Target, phosphinothricin N-acetyltransferase from bacteria: MSDAIRLATVNDAAAICHIYNHYVLNTVISFEMEAVSADEMALRIEETLQQFPWLVYEADGRILGYAYASKWKVRKAYQHSVEGSVYLGQDSGGKGLGTLLYKALIAELAKQSVHAVLGGIVLPNPGSVALHEKLGFVKVAHLPQIGKKFDQWLDVGYWQLILQADETLTPSA
Binder, the starting nanobody: DVQLQESGGGLVQAGGSLRLSCAASGSLLDESQVGWWRQAPGKEREFVARILLNDIIFLADSVKGRFTISIDSAENTLALQMNRLKPEDTAVYYCFAYRRTRYWGQGTQVTVSS

Predicted structure:
């Protein structure tokens, strides 16, 4: 893990909210409709850390971005699949921080029994698409008009990375 | 399609070293995973080592501390340095690469005599 990347604690909730609530209130990137309080964010961080990593990029005492994983779906057959999320502060784009955070998240997930990582992207979003594809994710779904925000119907695409940590393999003929 | 070719296998005494190399027709740095599996006679294929996203390294417990995996970007080759070899390391070693499709080499035999 990079010297600037660490596990989140509940004390990071206010800084994480500051980043997240920009996306909630001003973009279609998050499907959240109302700003999240620091207390609610602290609970989300605590709950996530019981099962999956939540990472922050910290420089000079400031949180510049974060990444975390969450359960894909509740039925037991999905227990090895997660959704990954990466958010950057407004002044932190274009510096490769998304790549560093997502790579660190993937590295932590690959140490667990995680087989598949999914990223959901509200389309169009060329930056997020480029980030996922640079990291080896492959587009696996396009869900037209699956969400609505700011009185717009919005598409979501899904990109998937297979980690293959404990697979028995047979060579091609 | 990515074509993979292993080299560097052979016969070595226990305690010795070998370096396997895997040449690729396309850039190894463009793959999300590259690595090595092995198959001993009468056994299932087993994971040996891999590099995820060009810098995240995993080694099987049975080879930790003895094997090192690396990409030589100038030569566009994947290497497996195998030290302190044991008879239990005797196997056909396969190189693989994966991003959207998994590609395998044809394998190279490593035989470790006691």
């Amino acid at each position: 893990m990079s010297d600037a990347i660490r596990l989140a604690t509940v004390n990071d909730a206010a800084a994480i909210c500051h980043i997240y609530n920009h996306y909630v209130l001003n973009t279609v990137i998050s499907f959240e409709m109302e700003a999240v309080s620091a207390d609610e964010m602290a609970l989300r961080i605590e709950e996530t850390l019981q099962q999956f990593p939540w990472l922050v990029y910290e420089a000079d005492g400031r949180i510049l971005g974060y990444a975390y994983a969450s359960k894909w779906k509740v039925r037991k057959a999905y227990q090895h699949s997660v959704e990954g999320s990466v958010y950057l502060g407004q002044d932190s784009g274009g510096k490769g921080l998304g790549t560093l955070l997502y790579k660190a998240l993937i590295a932590e997930l690959a140490k667990q029994s995680v087989h598949a990582v999914l990223g959901g992207i509200v389309l169009p979003n060329p930056g997020s698409v480029a980030l996922h594809e640079k990291l080896g994710f492959v587009k696996v779904a396009h869900l037209p008009q699956i969400g609505k925000k700011f009185d717009q119907w919005l598409d979501v695409g899904y990109w998937q990375l297979i980690l293959q940590a404990d697979e028995t393999l047979t060579p091609s003929a | 399609d990515v074509q993979l070719q292993e080299s560097g296998g052979g016969l070595v005494q226990a305690g010795g070293s070998l370096r396997l190399s895997c040449a690729a027709s396309g850039s190894l740095l463009d793959e999300s995973q590259v690595g090595w599996w092995r198959q001993a006679p009468g056994k299932e294929r087993e994971f040996v080592a891999r590099i995820l996203l060009n810098d995240i390294i995993f080694l099987a417990d049975s080879v930790k501390g003895r094997f090192t995996i690396s990409i030589d970007s100038a030569e566009n080759t994947l290497a497996l340095q195998m030290n302190r070899l044991k008879p239990e390391d005797t196997a056909v070693y396969y190189c693989f690469a994966y991003r959207r499709t998994r590609y395998w080499g044809q394998g190279t035999q490593v035989t470790v005599s006691s």

The target is an enzyme best known for inactivating the herbicide phosphinothricin. Residues in both chains are numbered sequentially along the sequences shown, so the nanobody numbers don't follow an antibody scheme. All structures and binding effects described here are computed, and none has been tested in the lab.

The site combines a helical face (Lys103, Ile106, Ala107, Ala110, Lys111), strand residues (Val138, Val140, Gln160, Leu161, Ile162) and a loop running from Leu163 to Leu169. Much of it is nonpolar, with positive charge on the helix and negative charge at Asp166 and Glu167 in the loop. The starting nanobody meets the helix mainly with CDR2, where its Asp55 forms a salt bridge with the target's Lys103. CDR3 covers the strands and loop, and its Arg102 forms a salt bridge with the target's Glu167. In CDR1, the side chain of Gln33 hydrogen-bonds to the target's backbone at Ile162 and Leu163. This starting nanobody is the first current lead.

## Design 1: I56S and Y98F

Q: What happens when I56S in CDR2 is combined with Y98F in CDR3?

A: Predicted affinity is lower than for the current lead, so the starting nanobody stays in place. In the lead, Ile56 rests against the target's Ala107 and Tyr98 against its Ile162. The variant's modeled placement is too uncertain to show what replaces those contacts. Small, polar Ser56 probably suits nonpolar Ala107 less well than Ile did, but the two mutations can't be separated.

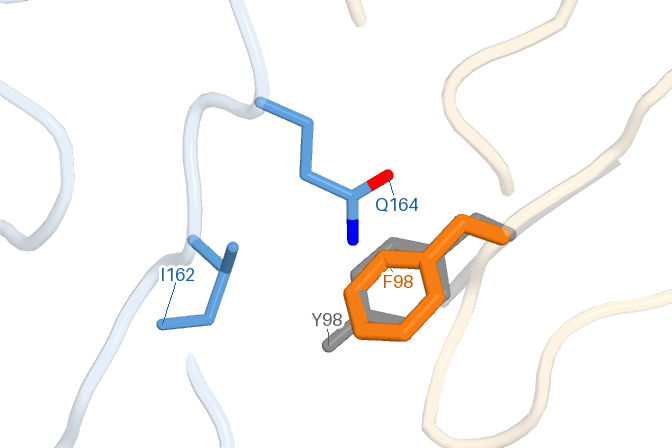
Y98F laid onto the earlier design's pose, with the old side chain in gray, the new one in orange and the target's Ile162 and Gln164 in blue. Here and below, any dashes link polar atoms that lie close in one sampled model; the text counts only contacts that most of the models share.

## Design 2: Y98G and R100K

Q: How does the starting nanobody respond to two CDR3 mutations, Y98G and R100K?

A: This is a poorer predicted binder, and neither mutation is kept. Tyr98 touches the target's Ile162, while Arg100 lies along its Val138. Glycine has no side chain to cover Ile162, which may account for part of the loss. R100K keeps the positive charge, and its own effect is hidden by its partner. The new pose isn't reliable enough to read contacts from.

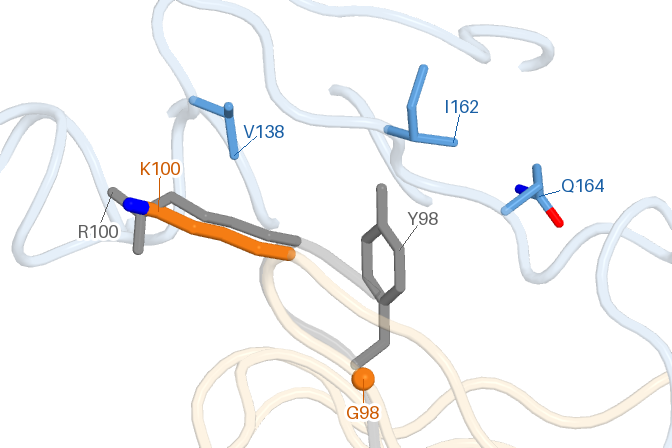
R100K and Y98G beside the target's Val138, Ile162 and Gln164.

## Design 3: F58V and Y98L

Q: What do F58V in CDR2 and Y98L in CDR3 do together?

A: Predicted binding is reduced, and the starting nanobody remains the current lead. Phe58 sits against the target's Ala110, and Tyr98 against Ile162. Both mutations replace an aromatic ring with a smaller nonpolar side chain, so lost contact area is a reasonable guess. The model gives no dependable view of the new interface, and the pair can't be untangled.

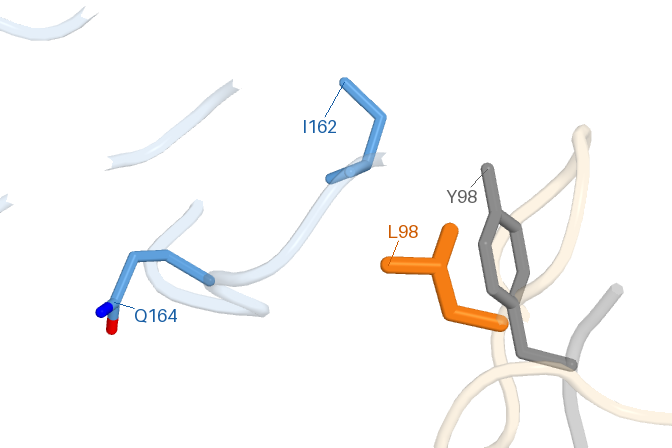
Y98L near the target's Ile162 and Gln164.

## Design 4: S32I and I56L

Q: What is the effect of S32I in CDR1 together with I56L in CDR2?

A: The pair is computed to be unfavorable, so neither mutation is carried forward. Ser32 makes only light contact with the target's Gly136 and Leu161, while Ile56 rests on Ala107. I56L swaps one nonpolar side chain for another of the same size, and S32I adds nonpolar bulk. The contacts don't explain the result, because the variant's pose is uncertain.

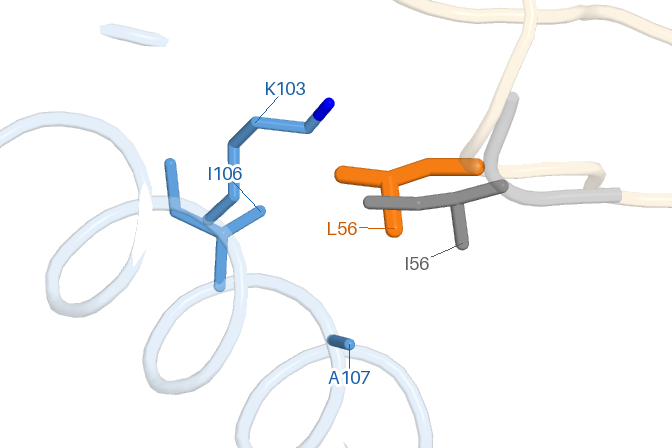
I56L beside the target's Lys103, Ile106 and Ala107.

## Design 5: T101D and R102L

Q: What if two neighbors in CDR3 change at once, through T101D and R102L?

A: Predicted affinity is lower, and the starting nanobody is still the one to beat. Arg102 forms a salt bridge with the target's Glu167 and also touches Leu169; Thr101 has no steady contact. Leucine can't form that salt bridge, and T101D adds negative charge to a loop that faces an acidic stretch of the target. Either change could be costly, and this design doesn't show which one matters.

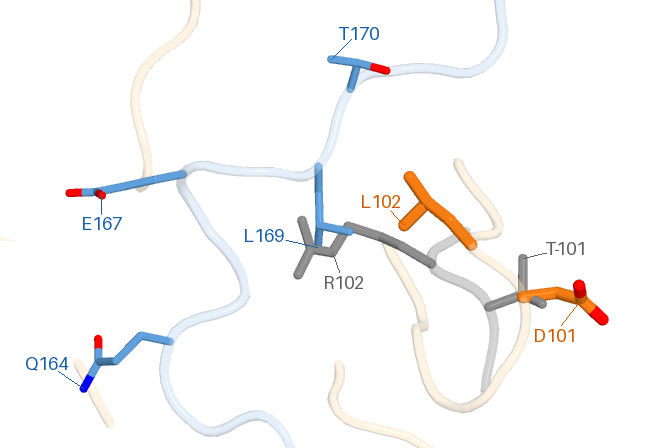
R102L and T101D near the target's Gln164, Glu167, Leu169 and Thr170.

## Design 6: L52V and Y98H

Q: How do L52V in CDR2 and Y98H in CDR3 fare as a pair?

A: They make a poorer predicted binder, and the current lead is unchanged. Leu52 lightly touches the target's Ile106, Ala110 and Leu163, and Tyr98 meets Ile162. Valine is shorter than leucine, and histidine is smaller and more polar than tyrosine, so weaker nonpolar contact is plausible on both sides. No trustworthy new pose is available to check this.

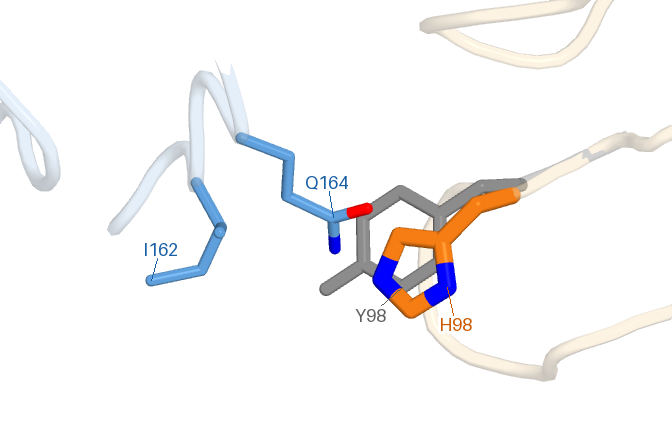
Y98H laid onto the earlier design's pose, near the target's Ile162 and Gln164.

## Design 7: L52T

Q: What does L52T do on its own?

A: Predicted binding is reduced, and Leu52 stays. This is a single mutation, so the loss belongs to it. Leu52 has only slight contact with Ile106, Ala110 and Leu163, but all three are nonpolar. Threonine is smaller and carries a polar hydroxyl, which likely makes it a weaker match. How it would actually sit is unclear from the model.

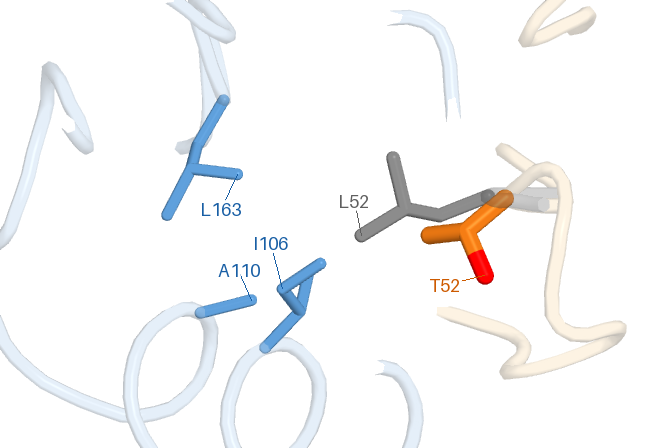
L52T laid onto the earlier design's pose, with the target's Ile106, Ala110 and Leu163.

## Design 8: E31M and R102L

Q: What happens when R102L is paired with E31M in CDR1?

A: Predicted affinity is higher, and this design becomes the current lead, carrying both mutations. The salt bridge from Arg102 to the target's Glu167 is gone, but Leu102 still touches Leu169 and now reaches Asp166. Residue 31 has no steady contact before or after. Elsewhere, Phe58 gains contact with Lys111. Leucine is a natural partner for nonpolar Leu169, though that alone doesn't explain the gain, and E31M may contribute.

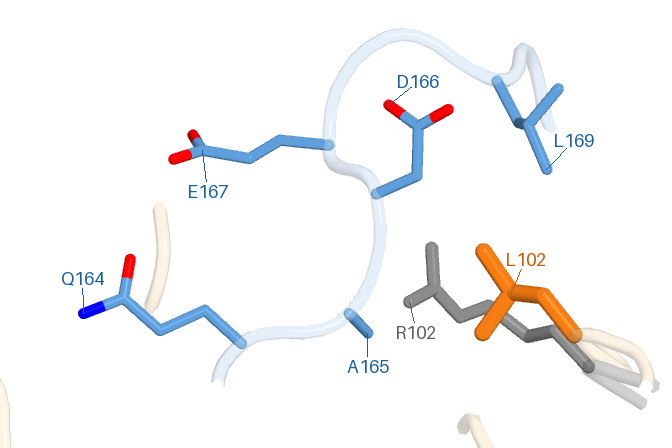
R102L among the target's Gln164, Ala165, Asp166, Glu167 and Leu169.

## Design 9: Q33L and I56L

Q: How does the new lead respond to Q33L in CDR1 and I56L in CDR2?

A: The combination is computed to be favorable, and both mutations join the current lead. In the previous lead, the side chain of Gln33 hydrogen-bonds to the target's backbone at Ile162, Leu163 and Ala165. Leu33 gives those up and keeps its contact with Gln164. Leu56 stays against Ala107, while Phe58 loses Lys111. One possible reason is that leucine pays less than glutamine to leave water, but credit can't be divided between the two mutations.

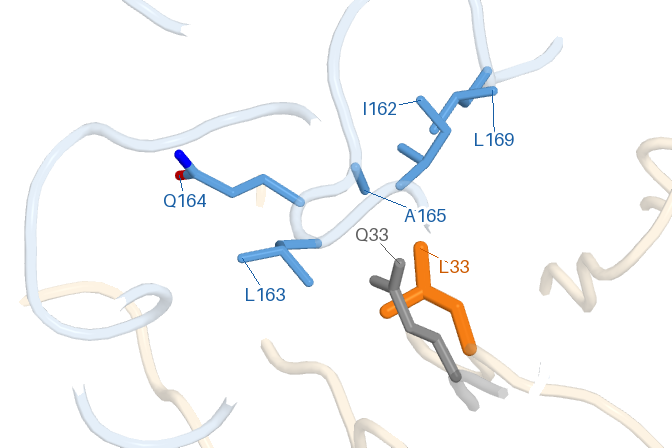
Q33L beside the target's Ile162, Leu163, Gln164, Ala165 and Leu169.

## Design 10: R100W

Q: What does the large aromatic mutation R100W do in CDR3?

A: Predicted affinity is much lower, so Arg100 remains in the lead. Arg100 lies against the target's Val138. Tryptophan is nonpolar, as Val138 is, but it is also bulky and rigid, and it may be too large for the space available. The modeled pose is too uncertain to confirm a clash.

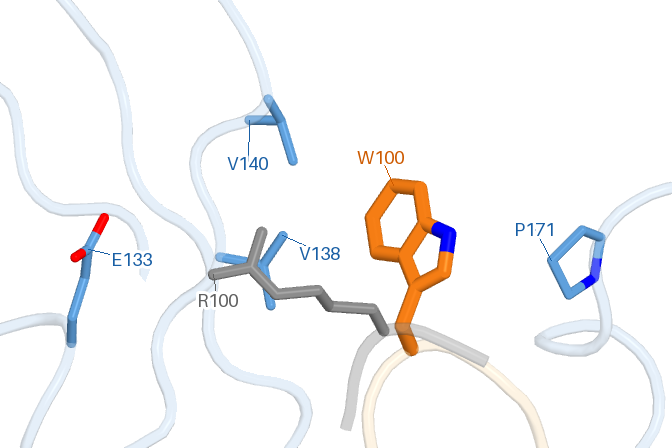
R100W near the target's Glu133, Val138, Val140 and Pro171.

## Design 11: Y98R

Q: What changes when Tyr98 becomes arginine, through Y98R alone?

A: This is a better predicted binder, and Y98R is carried forward. Tyr98 touches the target's Ile162 and Leu169. Arg98 keeps Ile162, hydrogen-bonds to the backbone of Gln164 and forms a salt bridge with Glu167, the residue that Arg102 once engaged. Opposite charges offer a likely reason for the gain. Nearby, Trp37 gains a hydrogen bond to the backbone of Ala165 and Arg50 gains one to Gln164, while Leu102 loses Leu169.

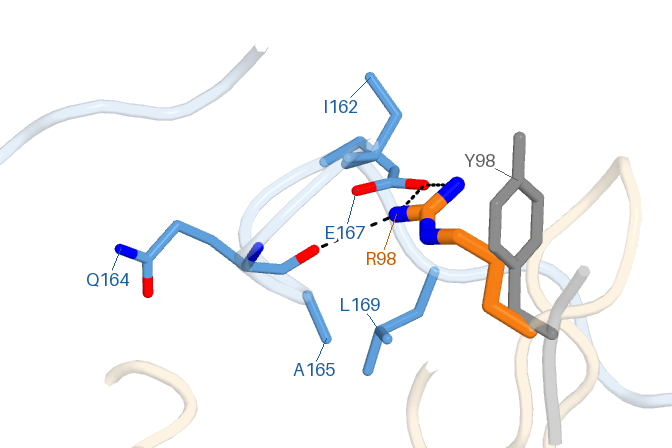
Y98R among the target's Ile162, Gln164, Ala165, Glu167 and Leu169.

## Design 12: L33I and D55K

Q: How does the current lead take L33I in CDR1 with D55K in CDR2?

A: Predicted binding is sharply reduced, and both mutations are dropped. Asp55 forms a salt bridge with the target's Lys103; Lys55 has no steady contact. Placing a positive charge near a lysine is the likeliest problem. Ile33 also trades Gln164 and Ala165 for Leu163, and Arg98 loses its hydrogen bond to the backbone of Gln164. L33I may therefore share the blame.

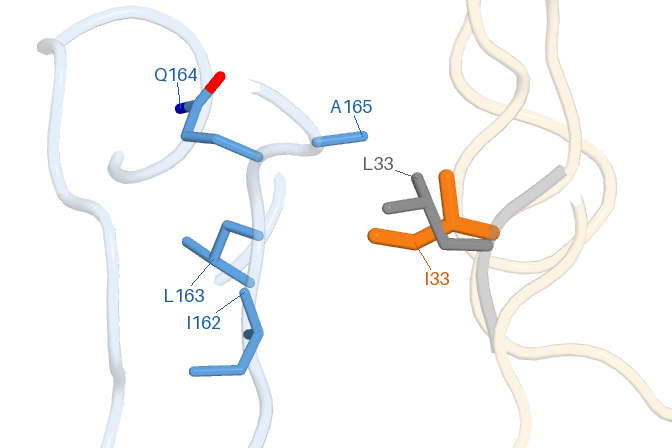
L33I near the target's Ile162, Leu163, Gln164 and Ala165.

## Design 13: L53Y

Q: Can the CDR2 position 53 take a tyrosine, through L53Y?

A: The mutation is computed to be strongly unfavorable, and the current lead keeps Leu53. That leucine sits among the target's Lys103, Ile106, Leu135 and Leu161. Tyrosine is larger and adds a polar hydroxyl, so it probably fits poorly among so many close neighbors. With no dependable pose for the variant, this remains an inference.

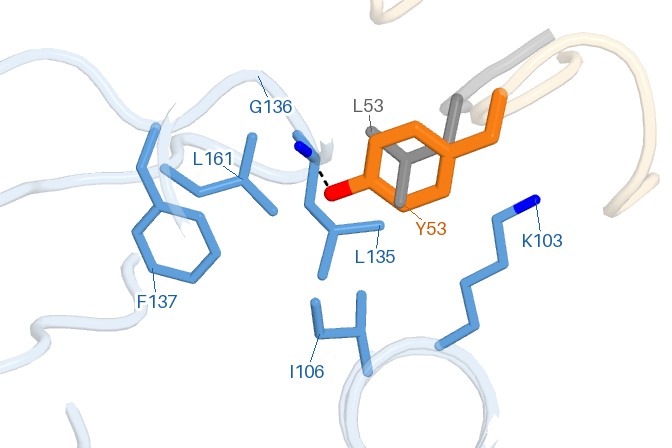
L53Y among the target's Lys103, Ile106, Leu135, Gly136, Phe137 and Leu161.

## Design 14: R100L

Q: What does R100L do at the CDR3 position that faces Val138?

A: Predicted affinity is higher, and the design with R100L takes over as the current lead. Arg100 touches only Val138, whereas Leu100 touches Val138, Gln160 and Ile162. A medium-sized, uncharged side chain seems to suit this largely nonpolar patch. Arg99 also gains contact with Val138, while Phe58 loses Lys111.

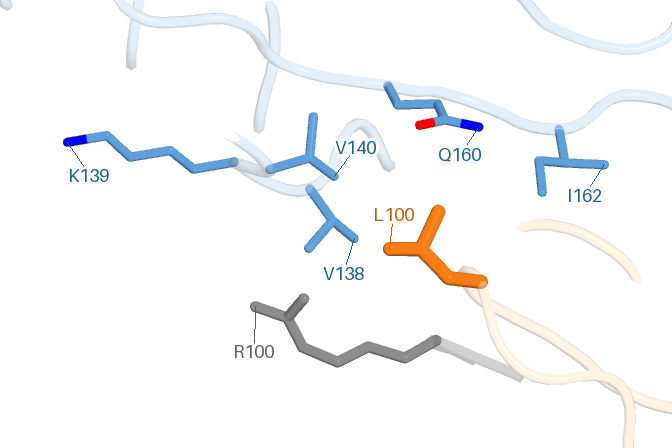
R100L beside the target's Val138, Lys139, Val140, Gln160 and Ile162.

## Design 15: L33Q and L102R

Q: What if two positions return to their starting residues, through L33Q and L102R?

A: This is a far poorer predicted binder, so both leucines stay. Gln33 recovers a hydrogen bond to the backbone of Ile162 but loses Gln164 and Ala165. Arg102 recovers its salt bridge with Glu167 but loses Ala165 and Leu169. Since Arg98 already pairs with Glu167 in the lead, a second arginine there may add little. The shares of the two mutations remain unknown.

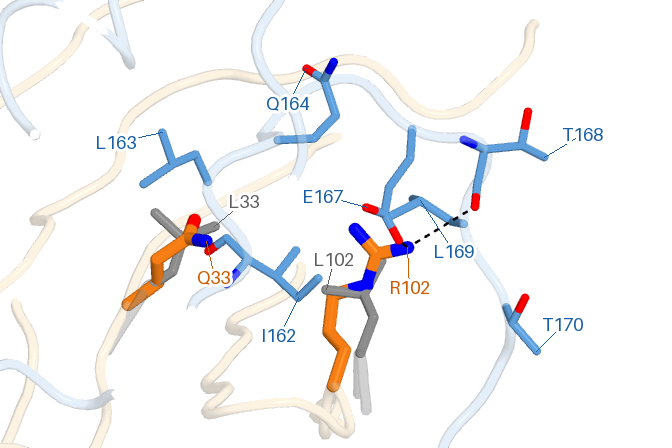
L102R and L33Q near the target's Ile162, Leu163, Gln164, Glu167, Thr168, Leu169 and Thr170.

## Design 16: R98S

Q: How much does the current lead depend on Arg98, as probed by R98S?

A: Predicted binding is greatly reduced, and Arg98 is retained. It touches Ile162, hydrogen-bonds to the backbone of Gln164 and forms a salt bridge with Glu167. Ser98 has no steady contact with the target. Serine is short and uncharged, so it can't replace the salt bridge. The hydrogen bonds from Trp37 to the backbone of Ala165 and from Arg50 to Gln164 disappear too.

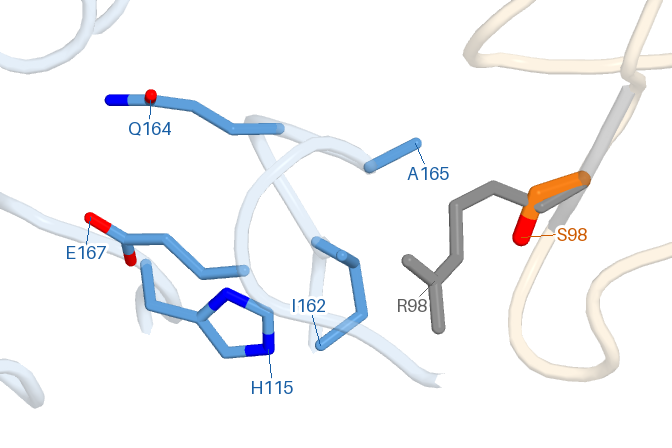
R98S near the target's His115, Ile162, Gln164, Ala165 and Glu167.

## The best design

The best design is the lead that emerged from R100L. It carries E31M, Q33L, I56L, Y98R, R100L and R102L, and its predicted affinity is far higher than that of the starting nanobody.

Final sequence: DVQLQESGGGLVQAGGSLRLSCAASGSLLDMSLVGWWRQAPGKEREFVARILLNDLIFLADSVKGRFTISIDSAENTLALQMNRLKPEDTAVYYCFARRLTLYWGQGTQVTVSS

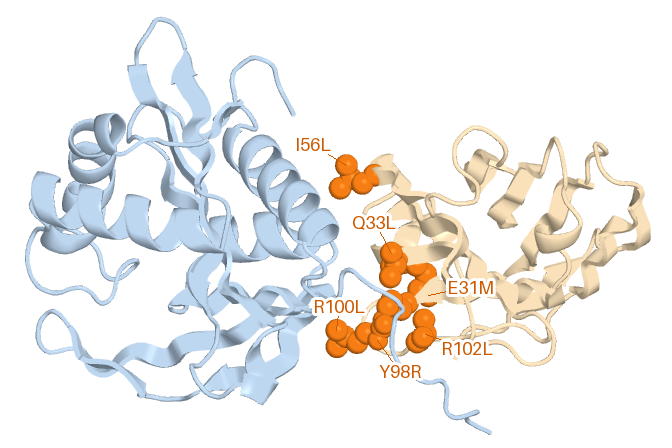
The whole final complex, with the target in pale blue, the binder in pale orange and the side chains that differ from the start as orange spheres.

## What this target wants from a binder

The predictions favor a mostly nonpolar interface held by a few well-placed charges. The clearest charge is at position 98, where arginine reaches the target's Glu167 and the backbone of Gln164. Gaining it helps and losing it hurts, each time as a single mutation. Phenylalanine, glycine, leucine and histidine also do poorly there, though always alongside another change.

On the helical side, the predictions favor keeping Asp55 opposite Lys103. Reversing its charge comes with a large loss, although L33I was changed at the same time. Leu53 fits a crowded nonpolar spot where tyrosine is strongly disfavored. Leu52 is preferred to threonine, and probably to valine, which was tried only with Y98H.

Position 100 wants a medium-sized nonpolar side chain against Val138, Gln160 and Ile162: leucine improves on arginine, while tryptophan is much worse. Leucine also looks suitable at 33, 56 and 102, but the evidence is softer because those mutations always came with others. I56L and R102L each appear in one losing pair and one winning pair, so their partners, or the surrounding design, matter.

What to avoid, then, is excess bulk at 53 and 100, a positive charge at 55, and a short, uncharged residue at 98. Hydrogen bonds and salt bridges aren't automatically worth keeping: the lead improved while giving up those made by Gln33 and Arg102. The predictions favor polar groups where they meet a clear partner, as Arg98 and Asp55 do, and nonpolar side chains of the right size across most of the rest.